The target was a bacterial YdhG-like domain-containing protein.

Target sequence: MNPSQDKIESIDAYISQFPLDIQLILKKLRKVIKEAAPESSEKISYQMPTFVLNGNLVHFAAQKKHIGFYPTPSAIIAFEEALKDYKTSKGAIQFPFDKPIPYELVREIVLFRVAENKLK

Starting nanobody, numbered sequentially along the chain: QVQLQESGGGLVQAGGSLRLSCAASGRTFRLIYMGWFRQAPGKEREFVATVSLLTDKIVYADFVKGRFTLSRDNAKNMVYLQMNSLKPEDTAVYYCGASVKYRYDPTRGIYDYWGQGTQVTVSS

Backbone model:
């Protein structure tokens, strides 16, 4: 049997394990991130989709009722006004599935992370 | 941790032009906006123009539309304000501001760092 179906090693394989409506959300999130960070590469890290550009850039994961988005604490601090209506922790943001995913905000956050990683 | 230095102010006749510069130095890698505000004697500081360093989107105050142009040089962390067709009403101290915070409305003057200002005086 194909070992890659038992072990998640790509963002494609990660996304394929979810219901179709969630897959559409995850595919759009991936596209928005890649458009904002076209020089980034993809991997699985911490069992999550991960984008890399001069180090880890952002991660995301699908949870039961939300997307977990992981842009690092610096981004959460910088975007605190825009994030006031979302649940956040030190390095994580929750985007509930029962509300529109704020893809343009995600784009801005990724652009911030790209600039941060390139200039360090 | 960020220092801002304005330059380019001075005295000019009405209808003239000036070019203001603002250099950012220090830990500039988290800056999101850089912009210009001004304050005339006896008035509140008011928004002139700002640029997102993430998207390059520029916003101008209504009163400067068509007369002032904001531009930037990413390599040098510089923003410029080209001021044309100057009027005596443009007389003010012009301040450069920079922010490490994203705002839905960056025209509100909630900026984290400010320069000391440069005087612009437009004589009639």
């Amino acid at each position: 049997m194909n070992p890659s179906q038992d072990k998640i090693e790509s963002i494609d394989a990660y996304i394929s394990q979810f219901p179709l409506d969630i897959q559409l959300i995850l595919k759009k999130l991936r596209k928005v991130i890649k458009e904002a960070a076209p020089e980034s590469s993809e991997k699985i890290s911490y069992q999550m989709p991960t984008f890399v550009l001069n180090g880890n850039l952002v991660h995301f994961a699908a949870q039961k009722k939300h997307i977990g988005f992981y842009p690092t604490p610096s981004a959460i601090i910088a975007f605190e006004e825009a994030l006031k209506d979302y649940k956040t922790s030190k390095g994580a943001i929750q985007f509930p599935f029962d509300k529109p995913i704020p893809y343009e905000l995600v784009r801005e956050i990724v652009l911030f992370r790209v600039a941060e990683n390139k200039l360090k | 941790q960020v220092q801002l230095q304005e330059s380019g102010g001075g005295l000019v006749q009405a209808g003239g032009s000036l070019r203001l510069s603002c250099a950012a130095s220090g830990r500039t890698f988290r800056l999101i906006y850089m912009g210009w505000f001004r304050q005339a004697p006896g008035k509140e500081r008011e928004f002139v123009a700002t640029v997102s360093l993430l998207t390059d989107k520029i916003v101008y105050a209504d009163f400067v539309k068509g007369r002032f142009t904001l531009s930037r040089d990413n390599a040098k962390n510089m923003v410029y304000l080209q001021m044309n067709s100057l009027k005596p009403e443009d007389t003010a101290v012009y301040y450069c501001g920079a922010s490490v915070k994203y705002r839905y409305d960056p025209t509100r003057g909630i900026y984290d760092y400010w320069g000391q200002g440069t005087q612009v005086t437009v004589s009639s």

All structures and outcomes described here were computed, and none was tested experimentally.

The first mutant, I32V in CDR1 with Y102L in CDR3, scored far below the starting design. Originally, binder Ile32 lay against target Phe79 and Phe112, while binder Tyr102 made a backbone hydrogen bond with target Ala78 and touched Phe79, Ala82 and Glu108. The mutant could not be placed reliably, perhaps because the smaller side chains left this largely hydrophobic patch underfilled.

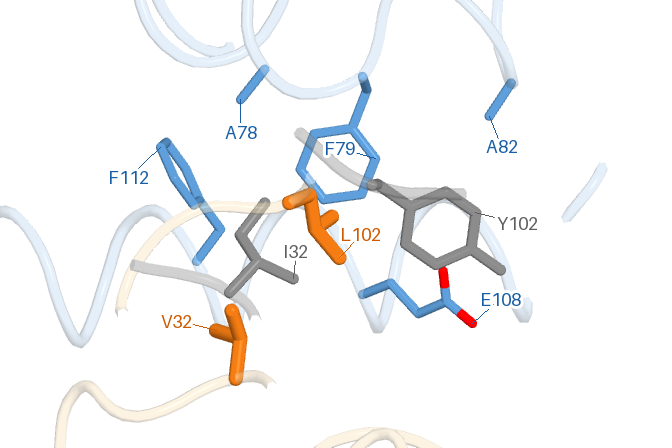
Y102L and I32V near target Ala78, Phe79, Ala82, Glu108 and Phe112, with old side chains gray, new ones orange and target residues blue. Each close-up shows one of several predicted models, with close polar atoms joined by dashes; some don't hold up in repeat predictions, and the text doesn't count them.

Combining I32Y with V100W in CDR3 was strongly disfavored by the calculation. Binder Val100 had only grazed target Ala78, and with both side chains enlarged, no dependable binding mode emerged. Crowding was a plausible cause.

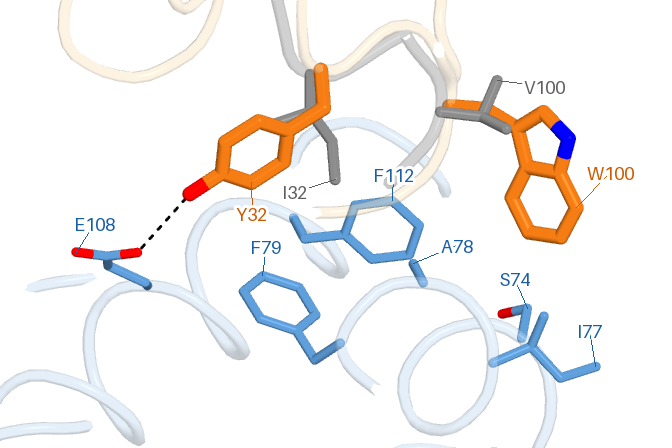
I32Y and V100W near target Ile77, Ala78, Phe79 and Phe112.

S52N in CDR2 with Y104R in CDR3 was predicted to strengthen binding. Binder Ser52 had lacked a stable partner, whereas the longer Asn52 hydrogen-bonded to target Glu108. Binder Arg104 traded the tyrosine's contact with target Ala82 for packing and a backbone hydrogen bond with Glu81, despite lying near the like-charged Lys84. Either change could have supplied the gain, and this mutant became the incumbent.

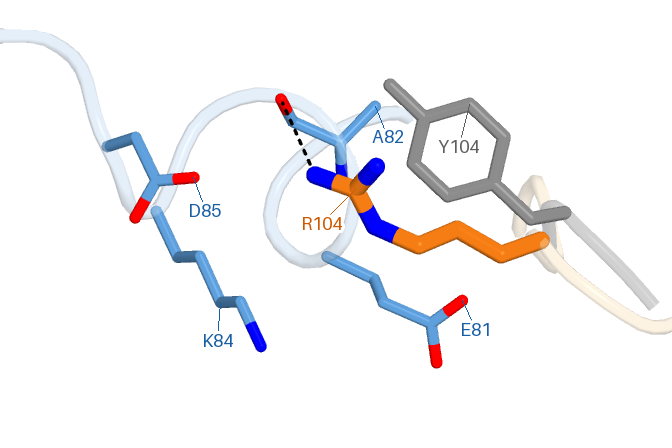
Y104R beside target Glu81, Ala82, Lys84 and Asp85.

F29W and I32S, both in CDR1, were predicted to be highly deleterious. Binder Phe29 had rested on target Glu116 and Leu119, but the mutant had no trustworthy placement to compare. A small polar serine probably suited the target's phenylalanines poorly, although the bulky tryptophan may have contributed.

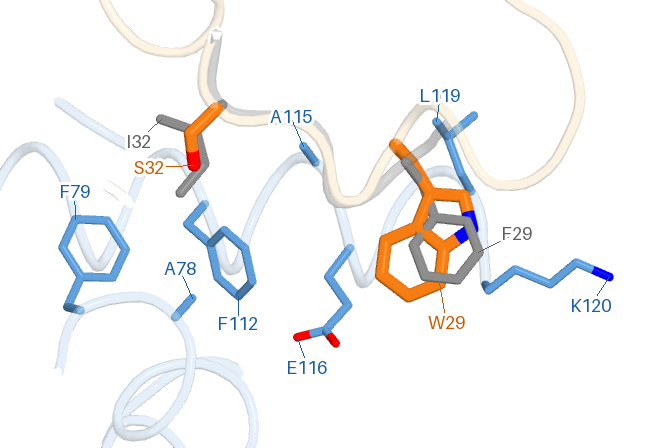
F29W and I32S laid onto the earlier design's pose, near target Phe79, Phe112, Glu116 and Leu119.

The CDR3 pair Y102W and G109N scored above the incumbent. Binder Trp102 kept the backbone bond to target Ala78 and the packing on Phe79 and Ala82, added contact with Glu81, and hydrogen-bonded to Glu108. Binder position 109 had no lasting contact before or after, so the broad indole with its NH donor was the likelier contributor. Both changes were carried forward.

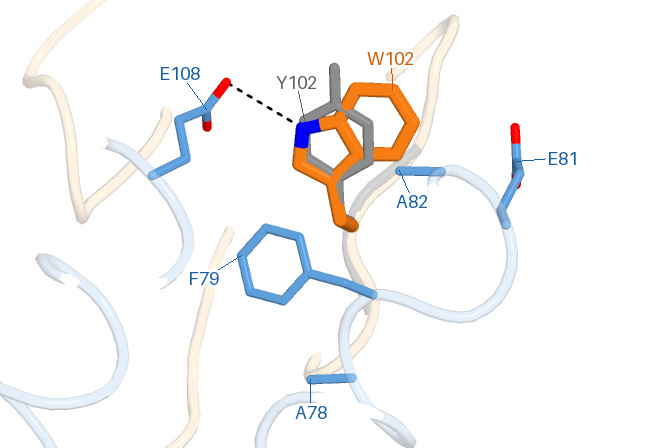
Y102W among target Ala78, Phe79, Glu81, Ala82 and Glu108.

With R30S in CDR1 and the reversion W102Y, the nanobody was predicted to bind far more weakly. Binder Arg30 had packed against target Phe112 and formed a salt bridge with Glu116, while serine merely brushed Phe112. Binder Tyr102 lacked the hydrogen bond to target Glu108. A new bond from binder Arg104 to the backbone of target Ala82 apparently did not compensate.

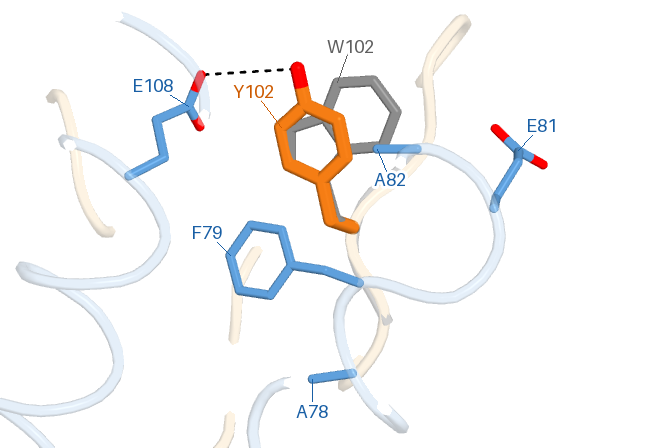
W102Y among target Ala78, Phe79, Glu81, Ala82 and Glu108.

F29Y with N52R scored far below the incumbent. Binder Tyr29 stayed on target Glu116 and Leu119 but lost the phenylalanine's contact with Lys120. Binder Arg52 replaced the hydrogen bond to target Glu108 with a salt bridge. These contacts did not readily explain so large a drop, though arginine may have been too long for the site.

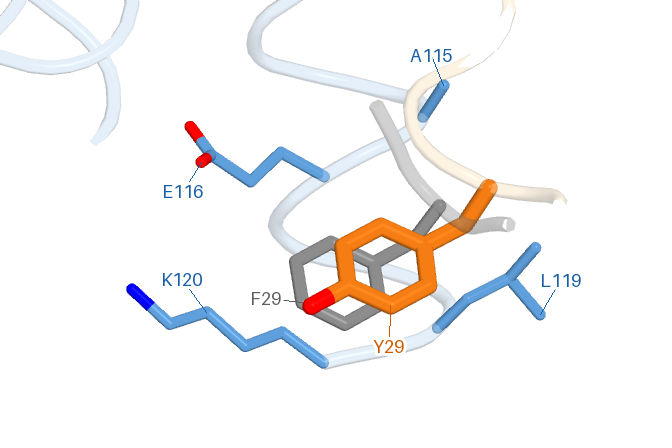
F29Y beside target Ala115, Glu116, Leu119 and Lys120.

The calculation heavily disfavored R30Q with N52D. Binder Gln30 lost the contacts with target Glu116 and hardly reached Phe112. Binder Asp52 put a negative charge beside target Glu108, plausibly turning a hydrogen bond into repulsion with little change of shape.

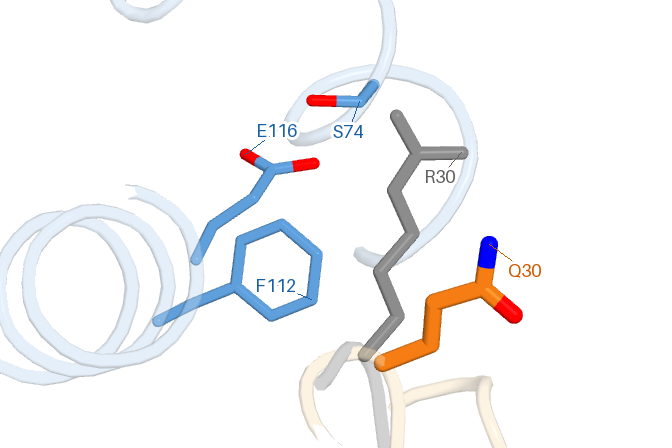
R30Q near target Ser74, Phe112 and Glu116.

F29I with R104I was predicted to weaken binding greatly. Binder Ile29 had no consistent contact, and Ile104 gave up the backbone bond to target Glu81 and lay against Glu108. The nanobody shifted, gaining some packing through its Leu54 and Trp102 but separating its Ile32 from target Phe79 and its Asn52 from target Glu108. This rearrangement obscured each change's share.

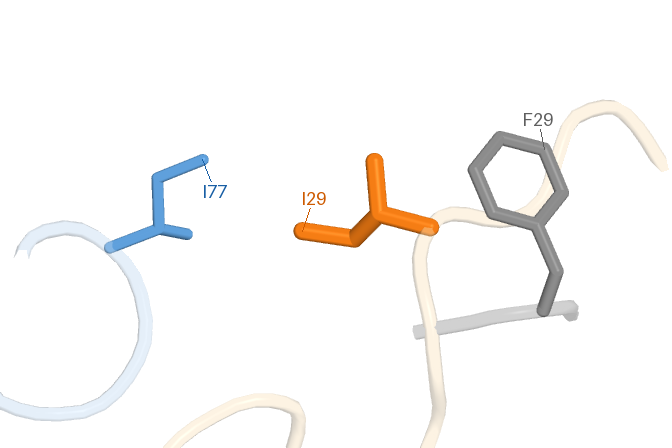
F29I with target Ile77, showing the old binder laid onto the new pose.

Pairing N52R with R103D in CDR3 was predicted to be strongly deleterious. Binder Arg52 again bridged to target Glu108, while Asp103 lost the salt bridge to target Glu81. Binder Phe29 and Arg30 also shed contacts as Leu54 and Trp102 gained some. Both Arg52 mutants thus fared badly, suggesting that complementary charge was not enough at that position.

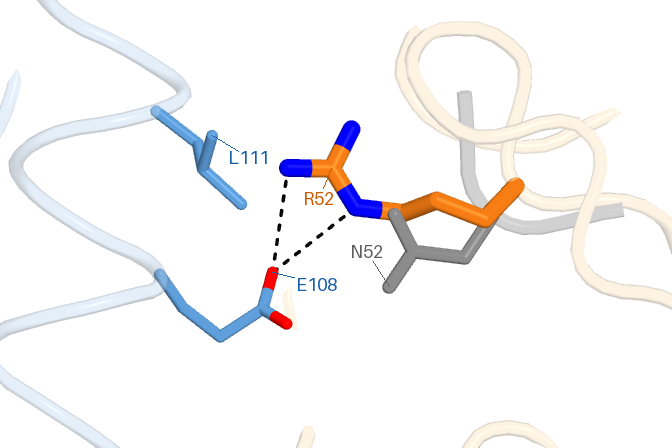
N52R beside target Glu108 and Leu111.

The mutant carrying F29I and N52T was predicted to bind much more weakly. Neither new side chain held a contact, and target Glu108 lost both its hydrogen bond from binder Asn52 and its packing with binder Thr55. Threonine, like the original serine, was probably too short to reach the carboxylate, though its effect was not separated from that of F29I.

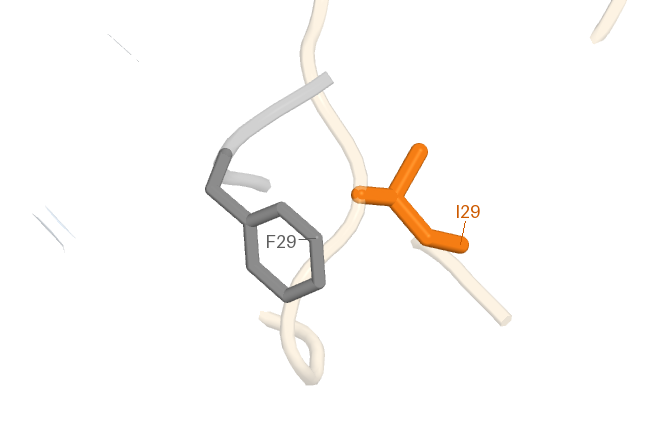
F29I with the old binder laid onto the new pose and no target residue close enough to draw.

F29Y with R30K was predicted to be neutral, and the incumbent stayed. Binder Lys30 preserved the salt bridge to target Glu116 without the arginine's packing, and binder Tyr29 still met target Glu116 and Leu119. This tolerance of tyrosine pointed to N52R as the main liability in the earlier F29Y mutant.

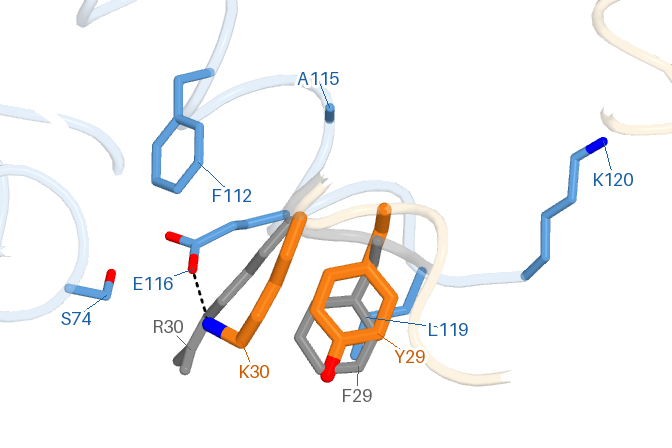
F29Y and R30K near target Phe112, Glu116, Leu119 and Lys120.

R103K alone scored about level with the incumbent and was not kept. Binder Lys103 made only glancing contact with target Glu81, so the arginine's salt bridge appeared to contribute little.

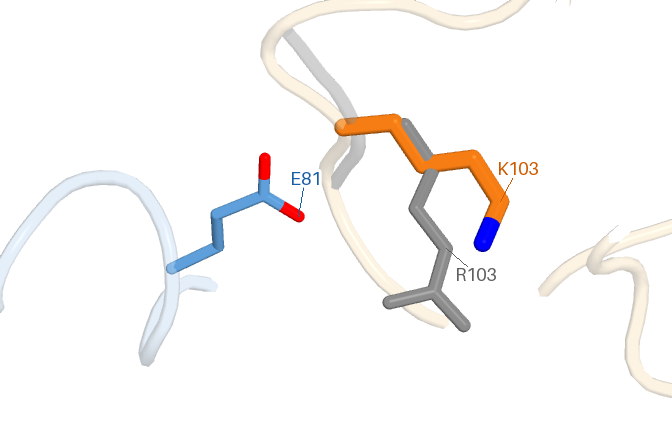
R103K beside target Glu81.

R30G with L54H in CDR2 was predicted to weaken binding. Binder His54 still lay against target Leu111 and Phe112, as leucine had, while binder Gly30 lost target Glu116 and scarcely met Phe112. The cost could have come from those losses, a more flexible loop, or a polar ring on a hydrophobic surface.

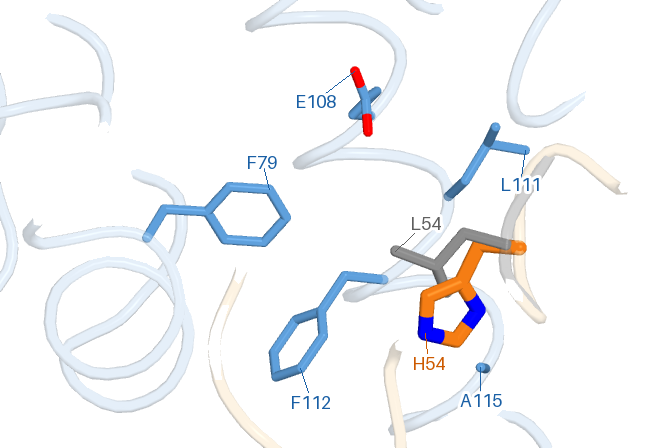
L54H among target Phe79, Glu108, Leu111, Phe112 and Ala115.

The single change R104K was neither favored nor disfavored by the calculation, and arginine was retained. Both binder residues hydrogen-bonded to target Glu81 through their backbone, which likely explained the indifference.

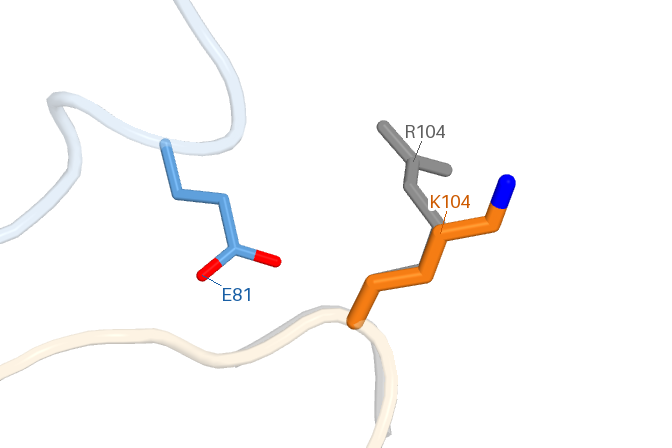
R104K beside target Glu81.

L31I in CDR1 with W102Y scored far below the incumbent. Binder position 31 had no persistent contact in either form, whereas Tyr102 again lost the hydrogen bond to target Glu108 and the packing on Glu81. Binder Arg103 lost its salt bridge, and Arg104 gained one with target Asp85. Removing the tryptophan seemed the main cause, although an indirect effect of L31I remained possible.

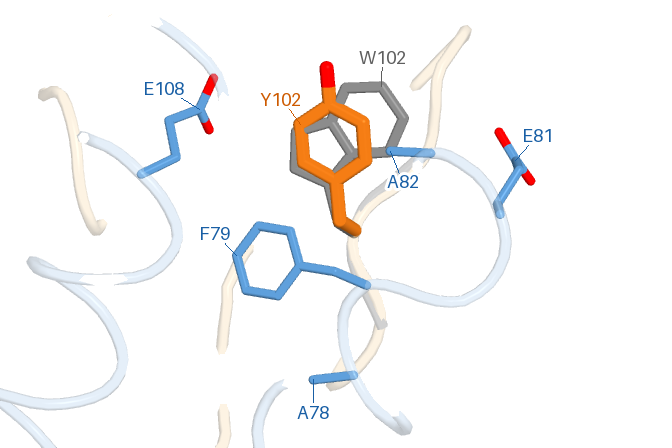
W102Y near target Ala78, Phe79, Glu81, Ala82 and Glu108.

The double reversion N52S and W102Y was predicted to weaken binding sharply. It removed both of the binder's hydrogen bonds to target Glu108 while sparing the backbone bond to Ala78, supporting the inference that this glutamate was an important polar anchor.

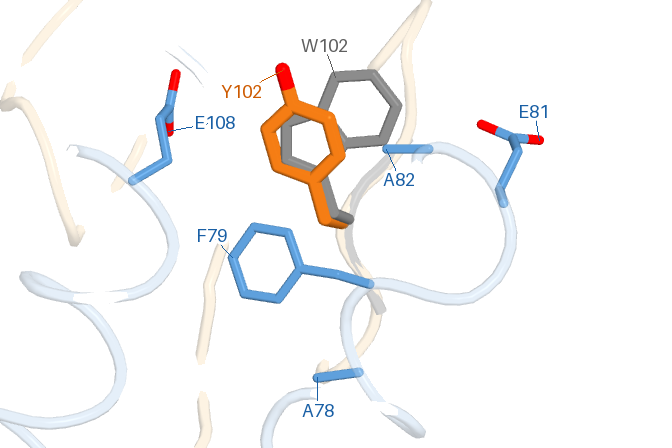
W102Y with target Ala78, Phe79, Glu81, Ala82 and Glu108.

R30P alone was predicted to be beneficial, and this mutant became the incumbent. Binder Pro30 gave up the salt bridge but packed along a target helix, against Phe112, Ala115, Glu116 and Leu119. Its compact ring probably fitted that surface well and may have stiffened CDR1. Binder Phe29 lost its contacts with target Glu116, Leu119 and Lys120, so these appeared dispensable once proline was present.

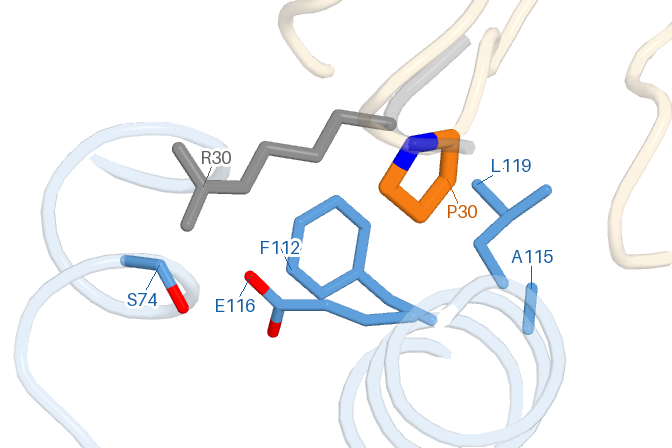
R30P near target Phe112, Ala115, Glu116 and Leu119.

The best design overall carried R30P, S52N, Y102W, Y104R and G109N. It was predicted to bind far more tightly than the starting nanobody, and its interface was modelled with confidence.

Final sequence: QVQLQESGGGLVQAGGSLRLSCAASGRTFPLIYMGWFRQAPGKEREFVATVNLLTDKIVYADFVKGRFTLSRDNAKNMVYLQMNSLKPEDTAVYYCGASVKWRRDPTRNIYDYWGQGTQVTVSS

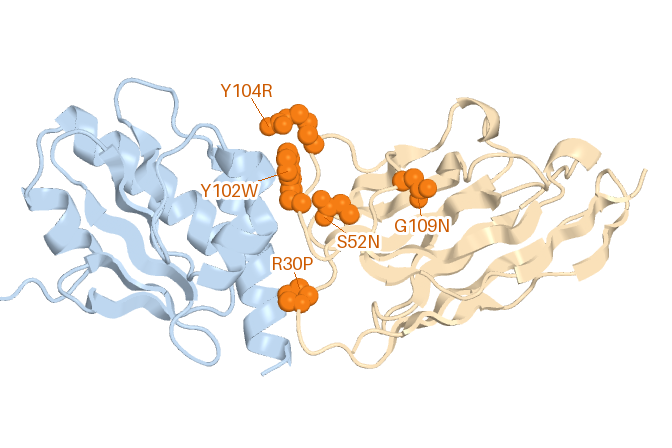
The whole final complex, with the target pale blue, the binder pale orange and side chains that differ from the start as orange spheres.

The predictions favored a binder that covered the target's helical surface around Phe79, Leu111 and Phe112 with nonpolar side chains and offered neutral hydrogen-bond donors to Glu108. On the binder, Pro30, Ile32 and Leu54 supplied packing, Asn52 supplied a donor, and Trp102 did both while bonding to the backbone of target Ala78. Only proline's benefit was isolated by a single change. Binder Lys101 and Arg104 formed salt bridges with target Glu80 and Glu81, respectively, although position 101 was never varied, and lysine served about as well as arginine at 103 and 104.

The calculation disfavored mutants with valine, tyrosine or serine at binder position 32, charged or shorter residues at 52, or a return to tyrosine at 102. It also disfavored those with serine, glutamine or glycine at 30, isoleucine at 29 or 104, histidine at 54, or aspartate at 103. All of these warnings came from paired changes. Overall, the predictions favored close packing and well-placed donors over additional salt bridges.